The binder covered a patch made mostly of loops on a MOSC domain-containing protein from Pseudomonadota. Lysines and arginines gave much of this surface a positive charge, while prolines, a phenylalanine and a cysteine offered nonpolar contact. All structures and changes in binding described here were computed, not measured.

Target sequence: MSNYIGQVIGIARRKTKRARMETLTQGTISNDHGLEGDFRGKPGPRQFSILTEEGWKEACKELSQELDWTIRRANLFIKGLDLKKTVGKQLSIGTVTFEITDELDPCSRMEEQVTGLKKALTDNWRGGILCRVISGGTINIDDRITLEETPIS

Starting design, a helical minibinder of 90 residues: MDKEILKMILELNDKQIIIAILDAHEYFSNKQIEEMKEKFLANPGPQSFFKIIKEAFEELGKKHGLTEKDISDQMYDYVKDEHEKIMANR

The two are predicted to dock like this:
């Protein structure tokens, strides 16, 4: 699982705090702005968010519903990596690198959208992870994403 | 910018401030939000709220190497958004 190759399967942003998520086929990433055009992208530990298809499907299975992943309001949807307990490790997509800063805990907004969703996302890091951008570049649907440990400084 | 932030906060009552704290998930974890709520309930009022969020954003910046401008901008954005939401719903 560690140092495994996953795949980007979704990219999304929102212009304002409460705007609908806009899906993209390509995103531009910088350490100053996160995902270009995204509300959250300001520097800090909550700059960028990543959801796994595996965690999302487990939450949906618990609810017996098929939900669009953008309901989670994450920036990146990926498959093929296990992100549990990965704080401090790096993720890479080509020239783009992220440092994982925290688990993305579900909030009341999730429960407002779908009854039971907050609880379904709470366990096993199903809600995804938060990152800061270390280096920027362009990401595309189907790009490889790799999980690495944080370099010793 | 502190003056502008405090001006907006002074227009909120304690119930509205609790709503704003609970709606801070774009900036803080659930644990941090609960801690801020507990601090506010122990010492309510708009001046206390200003102090609580200023300390929270400053701690965020210290932990993560954010500039004073980053902290100030994010705090302003948070308060402005919550103030606009609350005033629209009054």
């Amino acid at each position: 699982m560690s140092n495994y190759i996953g795949q980007v399967i979704g990219i999304a942003r929102r212009k304002t705090k409460r705007a609908r998520m806009e899906t993209l086929t390509q995103g531009t990433i910088s350490n100053d702005h996160g995902l270009e055009g995204d509300f959250r992208g300001k520097p800090g530990p909550r700059q960028f968010s990543i959801l796994t298809e595996e965690g999302w499907k487990e939450a949906c299975k618990e609810l017996s519903q098929e939900l669009d992943w953008t309901i989670r309001r994450a920036n990146l949807f990926i498959k093929g990596l296990d992100l549990k307990k990965t704080v401090g490790k790096q993720l890479s997509i080509g020239t783009v690198t992220f440092e994982i800063t925290d688990e993305l805990d579900p909030c009341s907004r999730m429960e407002e959208q779908v009854t039971g969703l907050k609880k379904a996302l709470t366990d096993n890091w199903r809600g995804g992870i938060l990152c800061r951008v270390i280096s920027g570049g362009t990401i595309n649907i189907d790009d490889r994403i790799t999980l690495e440990e944080t370099p010793i400084s | 910018m502190d003056k502008e932030i405090l001006k907006m906060i002074l227009e909120l009552n304690d119930k509205q401030i609790i709503i704003a704290i609970l709606d801070a998930h774009e900036y803080f974890s659930n644990k941090q939000i609960e801690e801020m709520k507990e601090k506010f309930l122990a010492n309510p009022g708009p001046q206390s709220f200003f102090k609580i969020i200023k300390e929270a954003f400053e701690e965020l910046g210290k932990k993560h190497g954010l500039t004073e401008k980053d902290i100030s901008d994010q705090m302003y954005d948070y308060v402005k958004d919550e103030h606009e939401k609350i005033m629209a719903n009054r």

Each variant was made from the running best, initially the starting design, and compared with it.

The first variant combined Asp23Asn and Asn30Thr, and predicted affinity decreased. The binder's Asp23, in helix 2, had formed salt bridges with target Lys17 and Arg18, while Asn30, in helix 3, had hydrogen bonded with target Asp105 and the backbone of Pro106. The variant could not be placed reliably. Either the lost charge or the shorter, branched threonine may have been responsible, and neither mutation was kept.

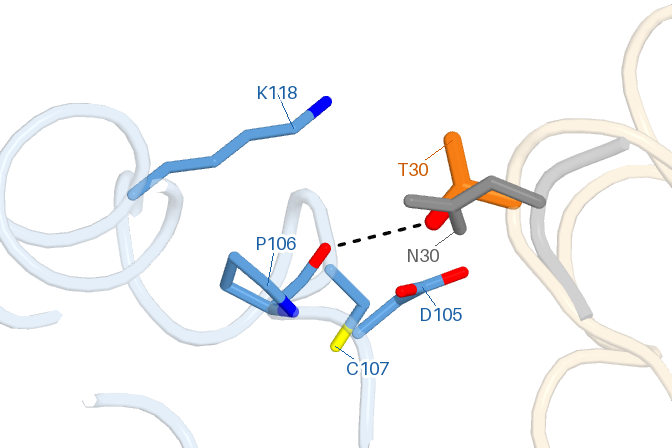
Asn30Thr, with the old side chain in gray, the new one in orange, and target Asp105, Pro106, Cys107 and Lys118 in blue. These views use one predicted model apiece and draw its polar contacts as dashes; the text follows the consensus of the predictions, so the two can differ.

Phe28Trp ranked about the same as the running best. This binder loop residue had only grazed target Arg46, so a larger ring may have had little to gain, although the tryptophan's placement was uncertain. Phe28 stayed.

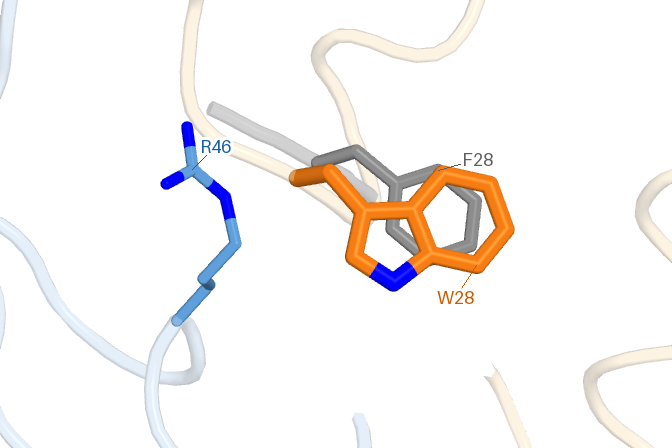
Phe28Trp beside target Arg46.

Glu26Asp was predicted to stabilize the complex. From a binder loop, the glutamate had formed salt bridges with target Arg14 and Arg40 and rested against Lys17 and Phe39. Aspartate, one methylene shorter, kept those bridges and the Phe39 contact while also pairing with Lys17. Elsewhere, binder Asp23 lost its bridge to Lys17, and Asp81 its bridges to Lys17 and Arg18. A carboxylate well placed among the basic side chains apparently outweighed those losses, and Asp26 was carried forward.

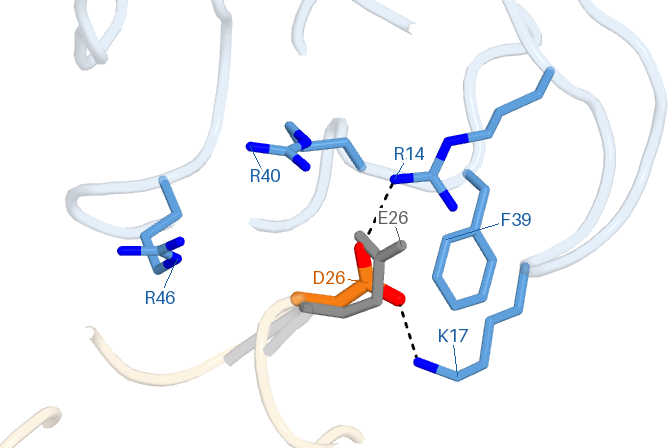
Glu26Asp among target Arg14, Lys17, Phe39, Arg40 and Arg46.

With Asp23Gln and Asp26Tyr together, predicted affinity fell sharply. Binder Asp23 had paired with target Arg18, and Asp26 with Arg14, Lys17 and Arg40. No dependable arrangement emerged for the variant. Removing both charges probably cost attraction, and tyrosine may also have crowded the site, but these effects could not be separated. Both aspartates remained.

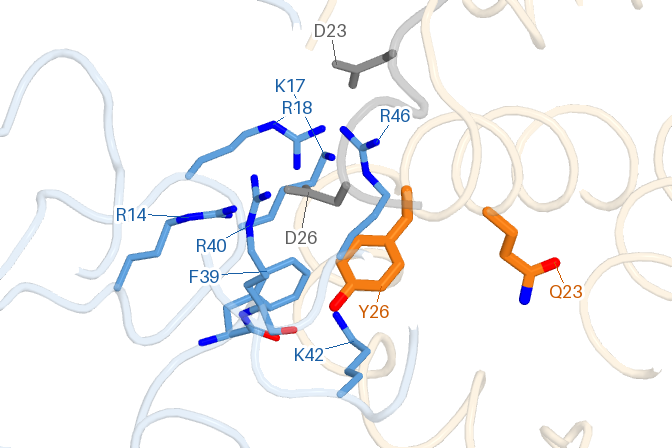
Asp26Tyr and Asp23Gln, laid onto the earlier design's pose, near target Arg14, Lys17, Arg18, Phe39 and Arg40.

The variant carrying Asp26Ser and Leu66Lys ranked far lower and was set aside. Its contacts were unresolved, but serine could not supply the salt bridges of Asp26. Leu66, in a binder loop, had lain against target Pro43 and Gly44, and lysine there would bring positive charge toward an already basic surface. Either mutation could have contributed.

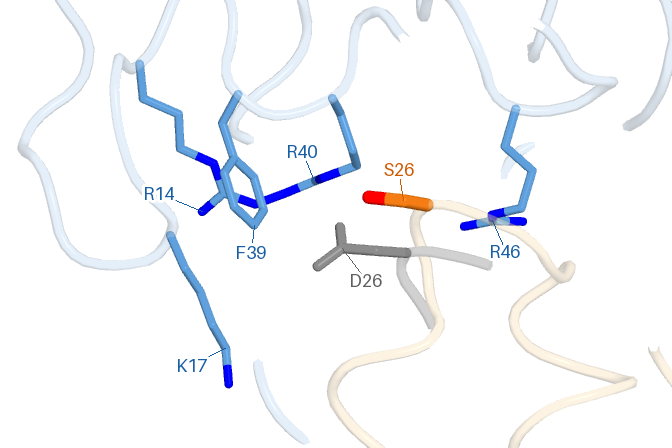
Asp26Ser with target Arg14, Lys17, Phe39, Arg40 and Arg46.

Leu60Phe was expected to reduce affinity greatly. The leucine, in binder helix 4, had sat against target Pro45, whereas the phenylalanine variant had no trustworthy bound position. Both side chains are hydrophobic, so the likely problem was shape: a broad, rigid ring may not fit where leucine did. Leu60 was retained.

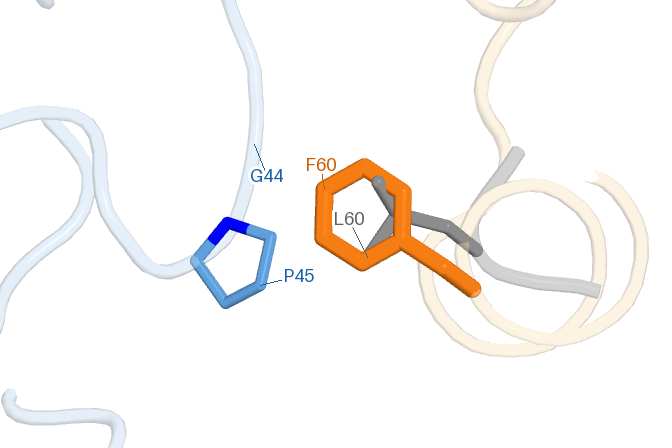
Leu60Phe next to target Gly44 and Pro45.

For His64Trp, the predicted effect was positive. The histidine, one turn further along helix 4, had also touched target Pro45. Tryptophan preserved that contact and reached Thr101 and Arg132 on the target's strands, presumably burying more surface under its larger ring. Neighboring positions thus responded very differently to added bulk. This variant became the running best.

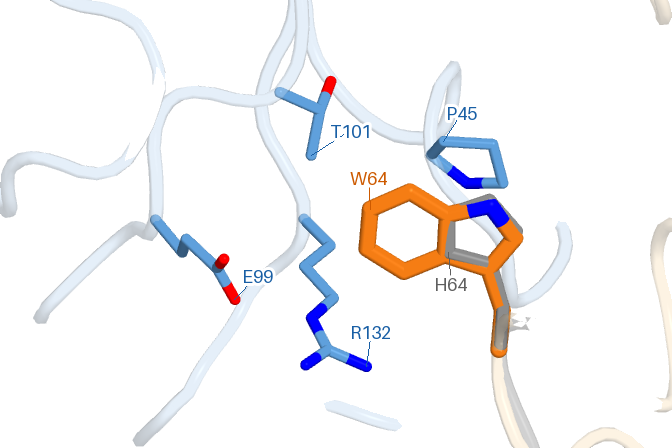
His64Trp with target Pro45, Glu99, Thr101 and Arg132.

Trp64Glu was predicted to destabilize the complex severely. It removed the ring that had covered target Pro45, Thr101 and Arg132, and left the binding geometry uncertain. Although glutamate could in principle pair with arginine, this spot seemed to favor aromatic packing over negative charge. Trp64 stayed.

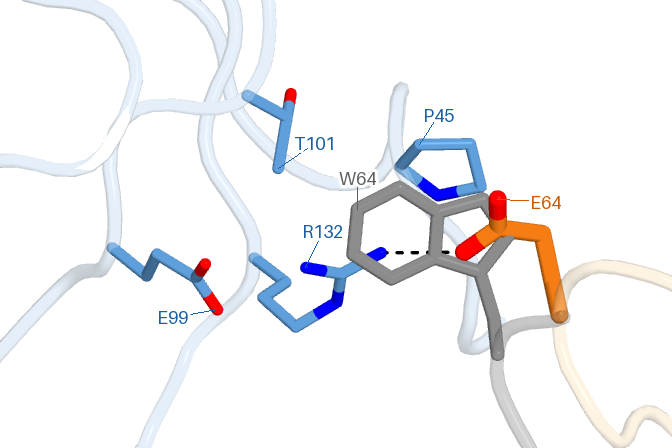
Trp64Glu with target Pro45, Glu99, Thr101 and Arg132.

Pairing His25Thr with Asp70Leu lowered predicted affinity. In the binder loop, threonine kept the histidine's backbone hydrogen bond to target Arg46 and its contact with Cys107. In helix 5, leucine settled against target Pro43, which Asp70 had scarcely reached. These local contacts did not explain the decline, though the loss of the salt bridge between binder Glu82 and target Arg18 may have contributed. The pair was dropped.

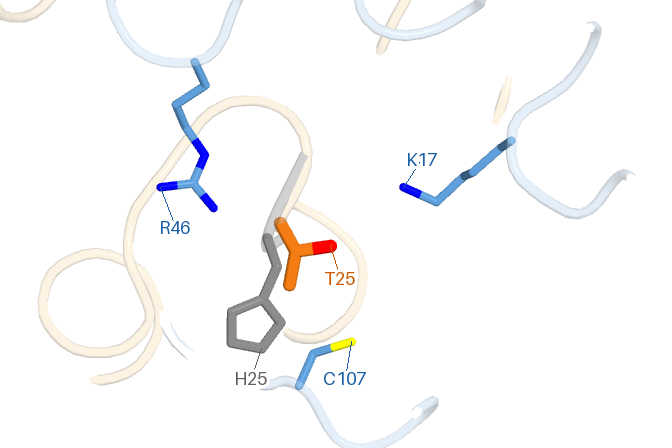
His25Thr near target Lys17, Arg46 and Cys107.

Gln16Glu and Lys85Arg together were expected to enhance affinity. Binder position 16, in helix 2, made no lasting target contact in either form. Arg85, in helix 5, leaned on target Arg18 as the lysine had, still placing like charges close together. Elsewhere, binder Asp70 gained contact with target Pro43, and Asp81 regained its bridge to Arg18. Those shifts, or the binder's more negative net charge, might explain the gain, but neither mutation could be credited alone. Both were carried forward.

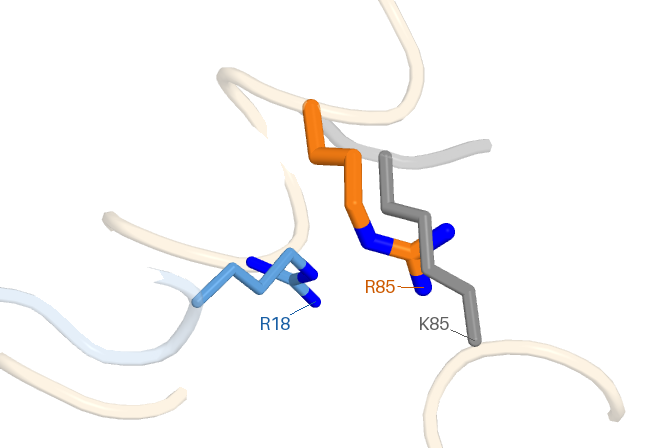
Lys85Arg beside target Arg18.

Asp70Asn left predicted affinity essentially unchanged. The amide rested on target Pro43 just as the carboxylate had, suggesting that this contact did not depend on charge. The running best kept Asp70.

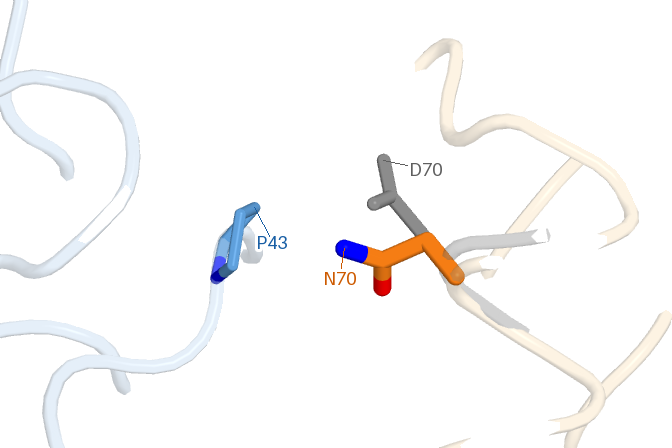
Asp70Asn beside target Pro43.

The predicted effect of Asp26Ala with Asp70Ala was strongly negative. In the running best, Asp26 had bridged to target Arg14 and Lys17 and touched Phe39; alanine merely brushed Phe39, Arg40 and Arg46. Ala70 lost the contact with target Pro43. Binder Asp23 and Glu82 picked up bridges to Lys17, but target Arg18 lost its contacts with binder Asp81, Glu82 and Arg85. Trimming these side chains seemed to disturb the wider charge network, and neither alanine was kept.

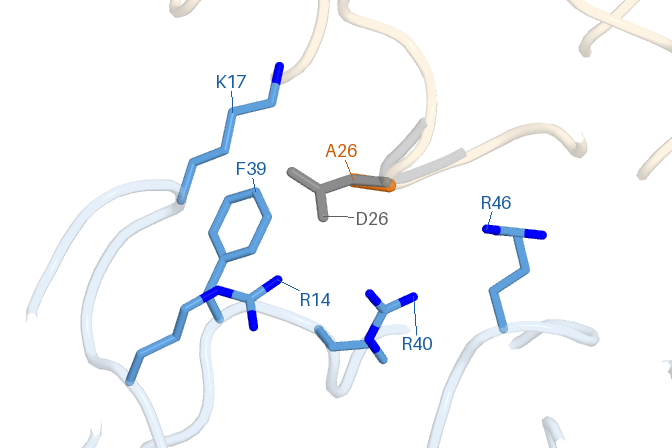
Asp26Ala with target Arg14, Lys17, Phe39, Arg40 and Arg46.

Glu82Asp made no appreciable difference to the ranking. The glutamate, in binder helix 5, had paired with target Arg18, while the shorter aspartate only skimmed Lys17. New salt bridges from binder Asp23 to target Lys17 and from binder Asp77 to target Lys42 may have compensated. Glu82 remained.

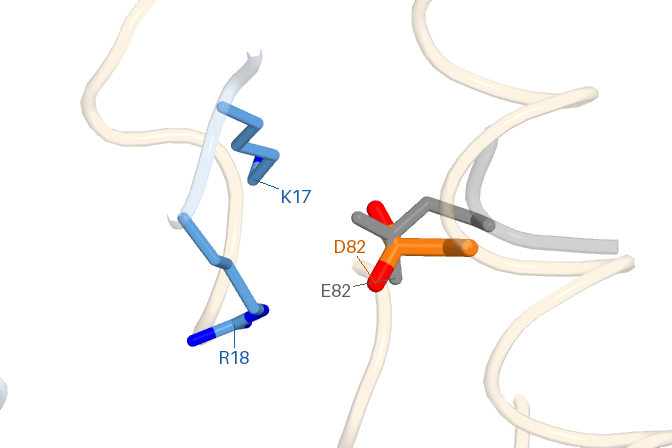
Glu82Asp near target Lys17 and Arg18.

Predicted affinity decreased with Asp26Val. Valine lay against target Lys17 and Phe39 and made a backbone hydrogen bond to Arg46, but gave up the salt bridges to Arg14 and Lys17. Binder Asp23, Asp81 and Glu82 all gained bridges to Lys17, apparently without making up the difference. Because this mutation came alone, it gave more direct evidence that charge mattered at position 26. The aspartate was retained.

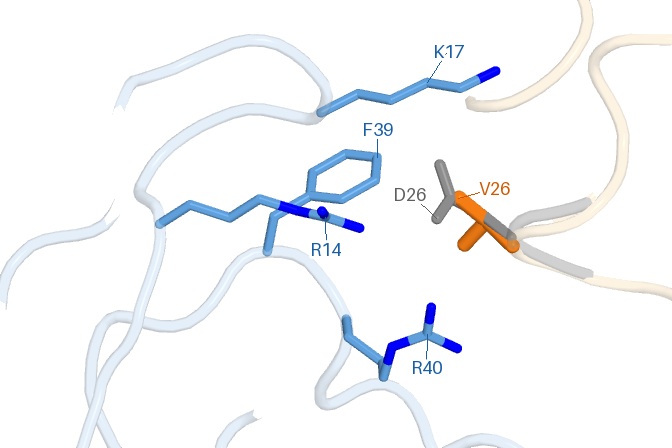
Asp26Val among target Arg14, Lys17, Phe39 and Arg40.

The variant with Arg85His and Met87Ile ranked higher. Histidine stayed against target Arg18 and added a hydrogen bond to it, while its mostly neutral ring would ease the repulsion between the arginines. Binder position 87, also in helix 5, had no persistent target contact before or after, and binder Asp81 lost its bridge to Arg18. The histidine offered a plausible explanation, but a contribution from isoleucine could not be excluded. Both mutations were kept.

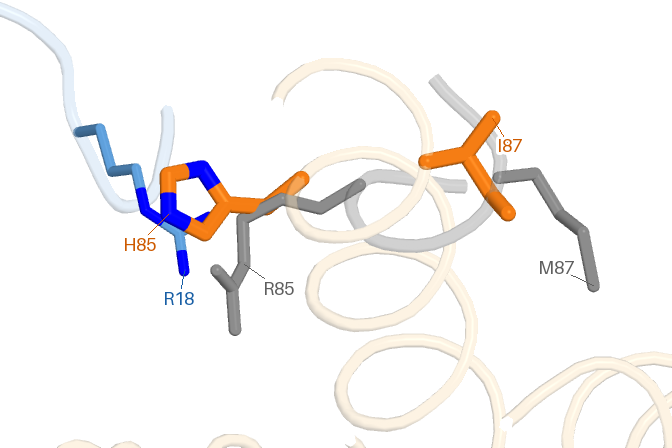
Arg85His and Met87Ile, shown with target Arg18.

That variant was the best overall. It carried Gln16Glu, Glu26Asp, His64Trp, Lys85His (by way of arginine) and Met87Ile, ranked far above the starting design, and had a confidently predicted interface.

Final sequence: MDKEILKMILELNDKEIIIAILDAHDYFSNKQIEEMKEKFLANPGPQSFFKIIKEAFEELGKKWGLTEKDISDQMYDYVKDEHEHIIANR

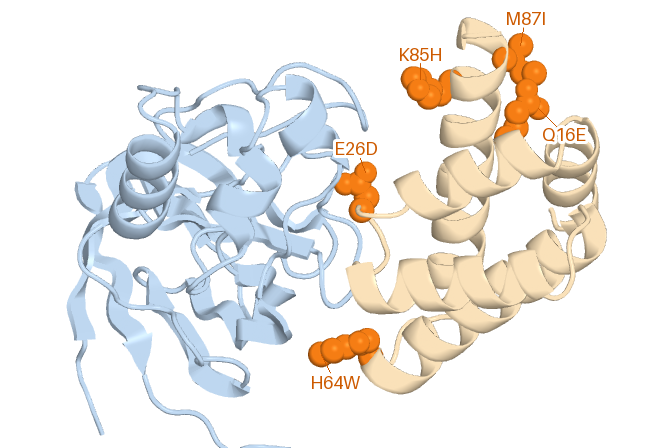
The whole final complex, with the target in pale blue, the binder in pale orange, and side chains that differ from the start as orange spheres.

The predictions favored a binder that met the target's basic loops with well-placed acids. Aspartate was preferred at binder position 26, facing target Arg14, Lys17 and Arg40, with binder Asp23 and Glu82 engaging Lys17 and Arg18. Beside Arg18, a neutral hydrogen-bonding residue such as His85 appeared preferable to a positive one, though it was only tested alongside another mutation.

Around the target's Pro43 to Pro45 loop, they favored fitted nonpolar packing: leucine at binder position 60 and a large aromatic at 64 that extended to target Thr101 and Arg132, with binder Leu66 alongside. Binder His25, Asn30 and Gln74 supplied hydrogen bonds involving backbone atoms, and Tyr27 rested on target Lys42, but none was varied alone. Asparagine at binder position 70 and aspartate at 82 were tolerated. The clearest things to avoid were removing the charge at 26, putting phenylalanine at 60, and replacing the ring at 64 with an acid.